The target is an OLD protein-like TOPRIM domain-containing protein from Novosphingobium sp. KN65.2, possibly a single domain of it. Its site is a broad, largely helical surface, bordered by loops and a strand, that mixes hydrophobic patches with charged side chains.

Target sequence: MNSQNNERIFFTDKVVLVEGLSDLIFFERVLDIVAAKAGVLRDSSLEVVSVGGKGLFPAYKQLLGACHVESAIIADLDYVEQLATGDVKALFVLNEQEIKDDVINNVKSMDGNALVARIDEAMSSGSWDDAQDVWEYIKSRRRRLPAELSKEDEQKLEAFLVGQSAAQTFVLRKGALEAYLPDGLKDKDLNKLIAFVQSDDFWDRLPGDGRQEIEQIAKNLLCIDA

The starting design is an 89-residue minibinder: MSNEEVKELLKKLFQEKDDEFIERLREVLKKFFESGEDVSYNDLEESMQQVFFDIMMKIVKENGLLKYFNKVISDVIAEMARKVLSFLR

The predicted pose of the binder on its target:
């Protein structure tokens, strides 16, 4: 250790942040294939790193930036709700079909400190029996992008996503990784995914328009002109 | 240190901060319920993940591990986040 204190992160030159292990396995293989097809050496200068949830993307990006490590993000579409402000964030709404009126009314009538105490006891004991309705209420507060948007709202979202891609935050337009996989692989079975990404026909079996999006993300990350 | 030694050290040090972690999660939950319908589950999830990360970075700094922060430490922290916050799923 020299007199120049070095509190930097010892990653490669660039990190690609993804949310989960399935994303990591998938995009590692994609980067290998796209690099090989372009005759570009995929070396250790570009690493894929899973974080522990999409709420950690900003923290990792800030930490890596302070250490002069370039970073990119590949995120599910629902990350836009966290990332955006204003009218784009407002596109994410509660889904009334997922919320039972009797559960909502019961939880809303309860004292907030009592609700917290039930959750605290459940976390401490590992038993959710007395807090299940409270937890279901909390989970029902997920805001989601509607399945269909007006053309105006679609244009607002697209403009936002284009801007994010220019800043190396690549949002999966079909939603999540499962939407880019063949039908038999959408059940989130990690072992099936591993076998699929290792298969000789992996790239050819990706559905066409989704594969085009994935390829363009990889080309951008590898600095290959389209 | 080996990757397994890093993992065991971070797990042990996090267990020593368990009371702080639970208290900060309790504060996040309290704000969620006090805000009524304005806070989404997405905001709650983000806040809880940030609490976890803040505590892990405190551990890393207090134990002189920041200058050795690398992919191994990052992967361990990410694995711990998924397990410790598994109730969010």
């Amino acid at each position: 250790m020299n007199s120049q204190n070095n509190e930097r992160i010892f990653f490669t030159d660039k990190v690609v942040l993804v949310e989960g292990l399935s994303d990591l396995i998938f995009f590692e293989r994609v980067l290998d294939i796209v690099a090989a097809k372009a005759g570009v050496l995929r070396d250790s200068s570009l690493e894929v790193v899973s974080v522990g949830g999409k709420g950690l993307f900003p923290a990792y990006k800030q930490l890596l930036g302070a250490c002069h490590v370039e970073s990119a993000i590949i995120a599910d579409l629902d990350y836009v709700e966290q990332l955006a402000t204003g009218d784009v964030k407002a596109l994410f709404v509660l889904n009334e079909q997922e919320i039972k009126d009797d559960v909502i009314n019961n939880v809303k009538s309860m004292d907030g400190n009592a609700l917290v105490a039930r959750i605290d006891e459940a976390m401490s004991s590992g038993s959710w029996d007395d807090a299940q309705d409270v937890w279901e209420y909390i989970k029902s507060r997920r805001r989601r992008l509607p399945a269909e948007l007006s053309k105006e709202d679609e244009q607002k979202l697209e403009a936002f996503l284009v801007g994010q891609s220019a800043a190396q935050t690549f949002v999966l337009r079909k939603g999540a990784l499962e939407a880019y996989l063949p039908d038999g692989l959408k059940d989130k079975d990690l072992n099936k995914l591993i076998a699929f990404v290792q298969s000789d026909d992996f790239w050819d079996r990706l559905p066409g328009d989704g594969r085009q999006e994935i390829e363009q993300i990889a080309k951008n990350l590898l600095c290959i002109d389209a | 240190m080996s990757n397994e030694e890093v993992k065991e050290l971070l797990k042990k040090l996090f267990q020593e901060k368990d009371d702080e972690f639970i208290e900060r999660l309790r504060e996040v939950l309290k704000k969620f319920f006090e805000s009524g319908e304005d806070v989404s589950y997405n905001d709650l999830e983000e806040s809880m993940q940030q609490v976890f990360f803040d505590i892990m970075m405190k551990i890393v700094k207090e134990n002189g591990l920041l200058k050795y922060f690398n992919k191994v430490i990052s992967d361990v922290i990410a694995e711990m986040a998924r397990k410790v916050l598994s109730f969010l799923r």

All structures and outcomes here come from a prediction model, not from experiments. Each trial mutates the binder and is compared with the working design, the best one so far.

Trial 1 makes F53Y/A78F, and predicted binding is much weaker. F53, in binder helix 2, lay against target L56, A59 and Y60, while A78, in helix 3, met target V51. The model cannot place the variant reliably. A hydroxyl in a hydrophobic patch or a ring in a small space could each be responsible.

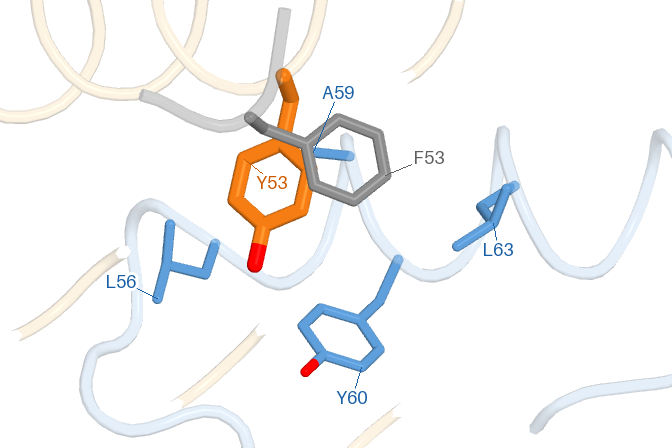
F53Y beside target L56, A59, Y60 and L63, with the old side chain gray, the new one orange and target residues blue. Throughout, dashed lines are the polar contacts of just the one model drawn; the text goes by what most predictions agree on, which may be fewer bonds.

Trial 2 tests E37G, which leaves predicted binding essentially unchanged. This loop glutamate formed a salt bridge with target K108, whereas glycine only grazes target Y137, R141 and R143. The bridge appears dispensable, but the mutation is not kept.

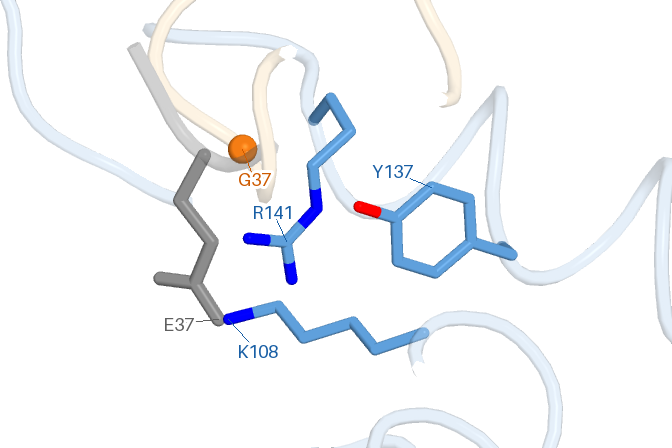
E37G near target K108, Y137 and R141.

With Y41R/N42H in trial 3, the design is far less likely to bind, by the model. Both positions are in helix 2. Arginine retains the backbone hydrogen bond to target R141 and the contact with R142, but loses the tyrosine's packing against I138 and K139. Histidine adds a hydrogen bond to target E81, which asparagine already touched, while binder E45 loses its salt bridge to target K54. Positive charge may suit this basic stretch poorly, though neither mutation is tested alone.

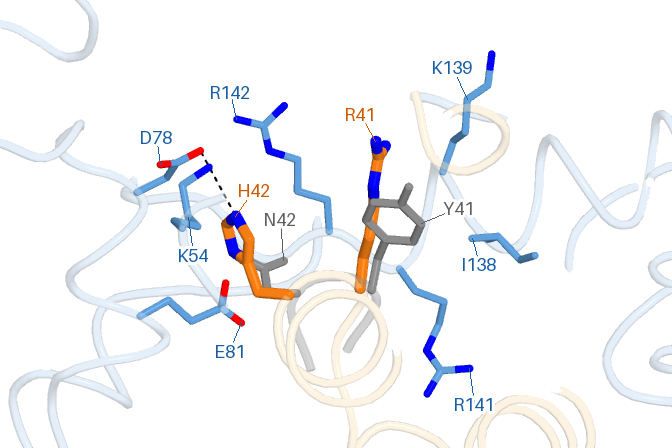
Y41R/N42H among target K54, E81, I138, K139, R141 and R142.

Trial 4 combines E37D/D75W and greatly reduces predicted binding. Binder E37 paired with target K108, and D75, in helix 3, had no consistent target contact. No dependable pose emerges. Since glycine was tolerated at 37, suspicion falls on the bulky tryptophan, but aspartate could carry its own cost.

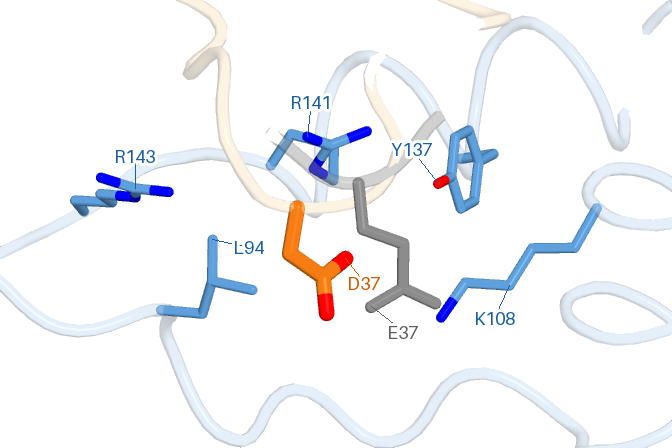
E37D near target L94, K108, Y137, R141 and R143.

In trial 5, E45D alone makes predicted binding much weaker. The helix 2 glutamate formed a salt bridge with target K54, and the variant's placement is uncertain. Aspartate keeps the charge but is one carbon shorter and less favorable in helices, so reach or helix stability may matter here.

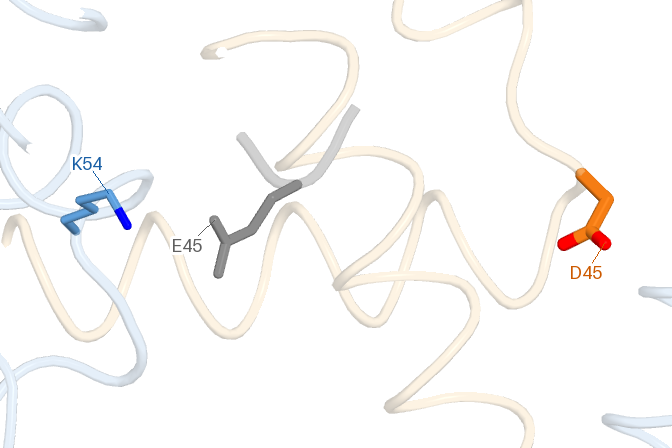
E45D, overlaid on the working design's pose, with target K54.

Trial 6 introduces A78V/A81I into helix 3, and the variant is predicted to bind far more weakly. Valine keeps alanine's contact with target V51 and adds Y60. Isoleucine rests against target L56, which A81 only brushed. However, binder R82 loses target L21 and G52, and binder Q49 loses target G53. The larger, branched side chains may wedge the surfaces apart.

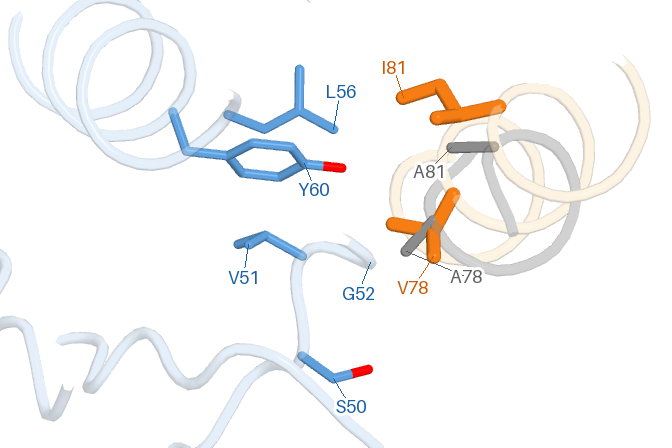
A78V/A81I facing target V51, G52, L56 and Y60.

For I77L/A78D in trial 7, predicted binding drops sharply. In helix 3, I77 lightly touched target Y60 and A78 sat against target V51. The model finds no convincing arrangement for the variant. Burying a carboxylate beside valine would be costly, although the leucine may also contribute.

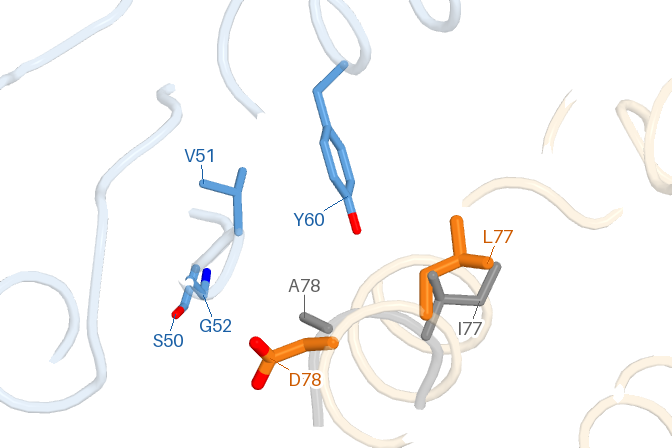
I77L/A78D near target S50, V51, G52 and Y60.

Trial 8 makes F69L, with no real change in predicted binding. The loop phenylalanine contacted target I9 and L63. Leucine keeps L63 and forms backbone hydrogen bonds with target I9 and F10, while binder S74 loses its hydrogen bond to target Y60. A smaller hydrophobic residue seems sufficient, but the working design retains F69.

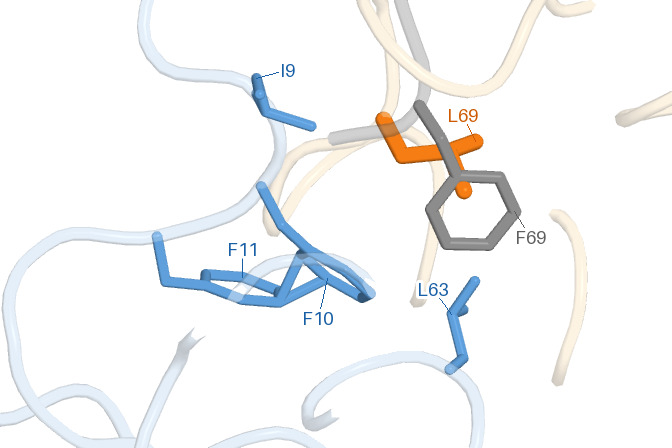
F69L beside target I9, F10, F11 and L63.

After L66N/K71D in trial 9, the model finds binding much less likely. Binder L66, in a loop, skimmed target R8, and K71, in helix 3, lay against target F11 and E47. No trustworthy pose remains. Aspartate could be repelled by E47, and asparagine removes hydrophobic bulk, but their effects cannot be separated.

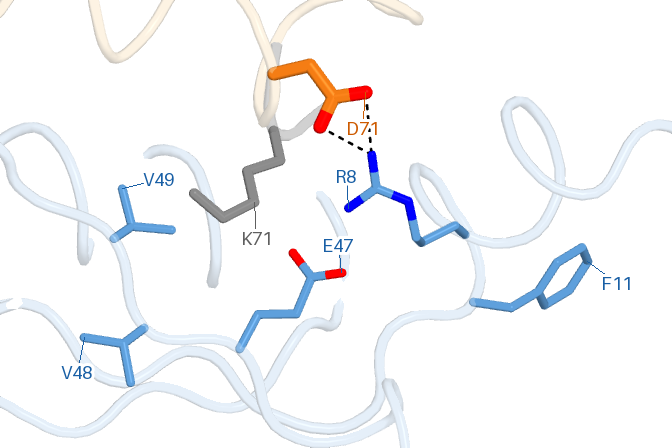
K71D near target R8, F11, E47, V48 and V49.

Trial 10 pairs K71R/F87R, and predicted binding is strongly reduced. Binder K71 met target F11 and E47, while F87, late in helix 3, nestled among target M123, W128 and W135. The variant cannot be positioned with confidence. Charge in that hydrophobic pocket is the likelier cause, since K71R is conservative, but this remains an inference.

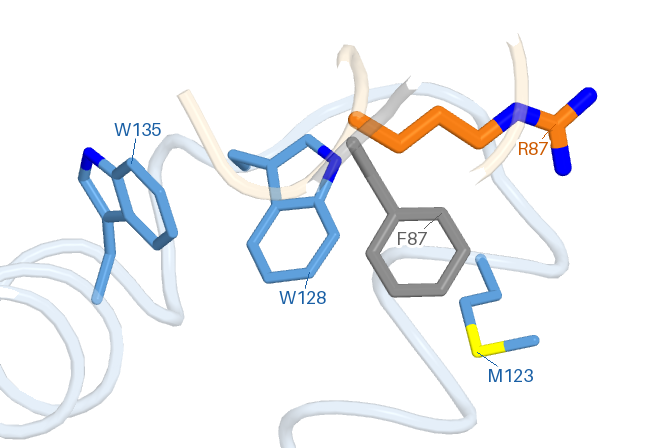
F87R among target M123, W128 and W135.

Trial 11 tries N70Y, which weakens predicted binding. The loop asparagine touched target F10, whereas tyrosine reaches target V15, L64 and V69. Meanwhile, binder F69 loses target L63, and binder S74 loses its side-chain hydrogen bond to target Y60. Accommodating the ring may displace its neighbors.

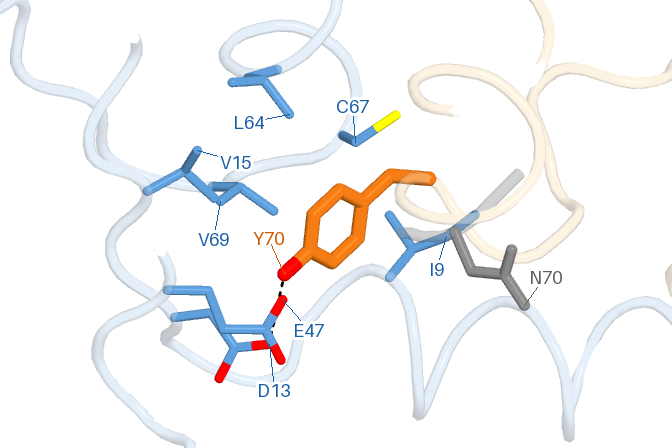
N70Y near target I9, V15, L64 and V69.

With R26K in trial 12, the design is predicted to bind more tightly. In helix 1, lysine preserves arginine's contact with target V116 and salt bridge to D120, and also lies closely against D120. New hydrogen bonds link binder K30, F32 and K71 to target N113, R141 and V48, respectively. The slimmer side chain may let the helix settle better. R26K enters the working design.

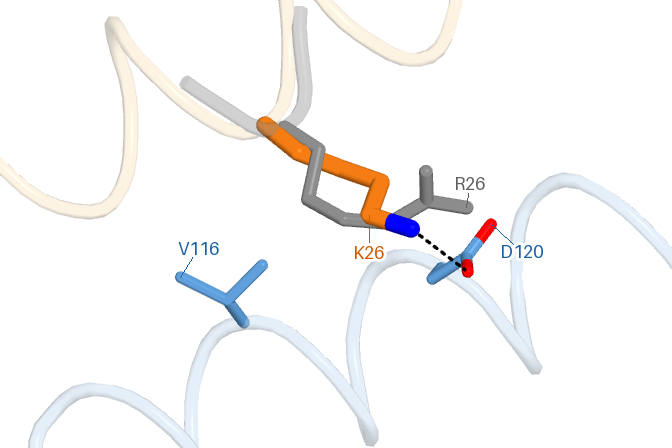
R26K beside target V116 and D120.

Trial 13 applies Y41I/A78R, and predicted binding is far weaker. Isoleucine keeps target I138, R142 and the backbone bond to R141, but gives up K139. Arginine stays against target V51, reaches G52 and hydrogen-bonds to S50. As in trial 3, the salt bridge from binder E45 to target K54 disappears. Either the missing ring or crowding at 78 could outweigh the new contacts.

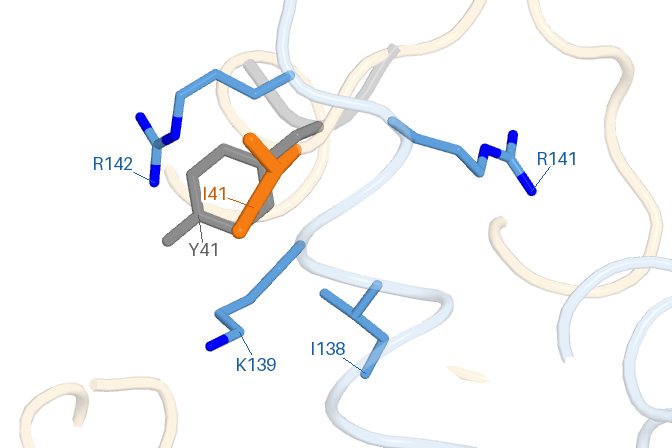
Y41I beside target I138, K139, R141 and R142.

Trial 14 brings I22R/L44V, and predicted binding is improved. Binder I22 scarcely reached target D120, but arginine forms a salt bridge with it from helix 1, alongside K26. In helix 2, L44 grazed target I138, and valine makes no lasting contact. The added charge pairing is a plausible explanation, although valine's share is unknown. Both mutations join the working design.

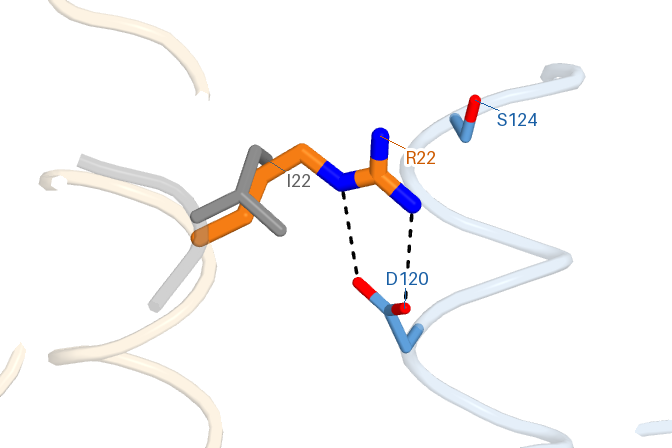
I22R near target D120 and S124.

In trial 15, N70L reduces predicted binding. Asparagine here only skims target F10 and F11, while leucine presses against F10 and L64. Binder S74 again loses its hydrogen bond to target Y60, but that also happened without penalty in trial 8, so the contacts do not fully explain the result. N70 stays.

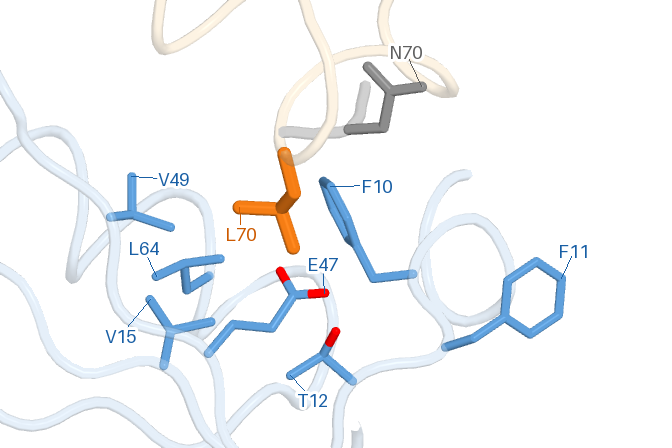
N70L near target F10, F11 and L64.

The best design overall carries I22R/R26K/L44V and is predicted to bind much more tightly than the start, with a confidently modelled interface.

Final sequence: MSNEEVKELLKKLFQEKDDEFRERLKEVLKKFFESGEDVSYNDVEESMQQVFFDIMMKIVKENGLLKYFNKVISDVIAEMARKVLSFLR

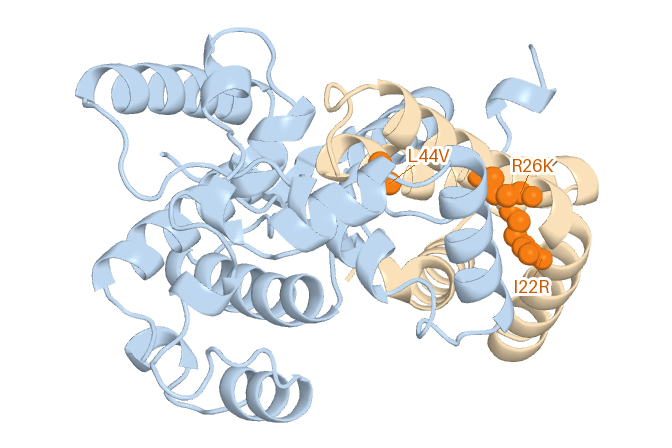
The final complex, with the target pale blue, the binder pale orange and side chains that differ from the start as orange spheres.

For this target, the predictions favor positive charge facing target D120: lysine at binder position 26 and probably arginine at 22. They also favor glutamate over aspartate at binder 45, opposite target K54.

Hydrophobic residues carry much of the modelled interface. Binder L25, L29, F32 and F33, never mutated here, cover the target helices bearing V116, I119, M123 and I138. Paired trials suggest keeping binder Y41 against target I138 and K139, F53 against L56 and Y60, and F87 in the tryptophan-lined pocket. They also point to lysine at binder 71, near target E47, and alanine at 78, against target V51. Binder 37 tolerates glycine, and 69 accepts leucine.

The predictions argue against large hydrophobic residues at binder 70 and, less directly, against bulk at 78 or charge in hydrophobic patches. Extra contacts at one position can come at the expense of the surrounding fit.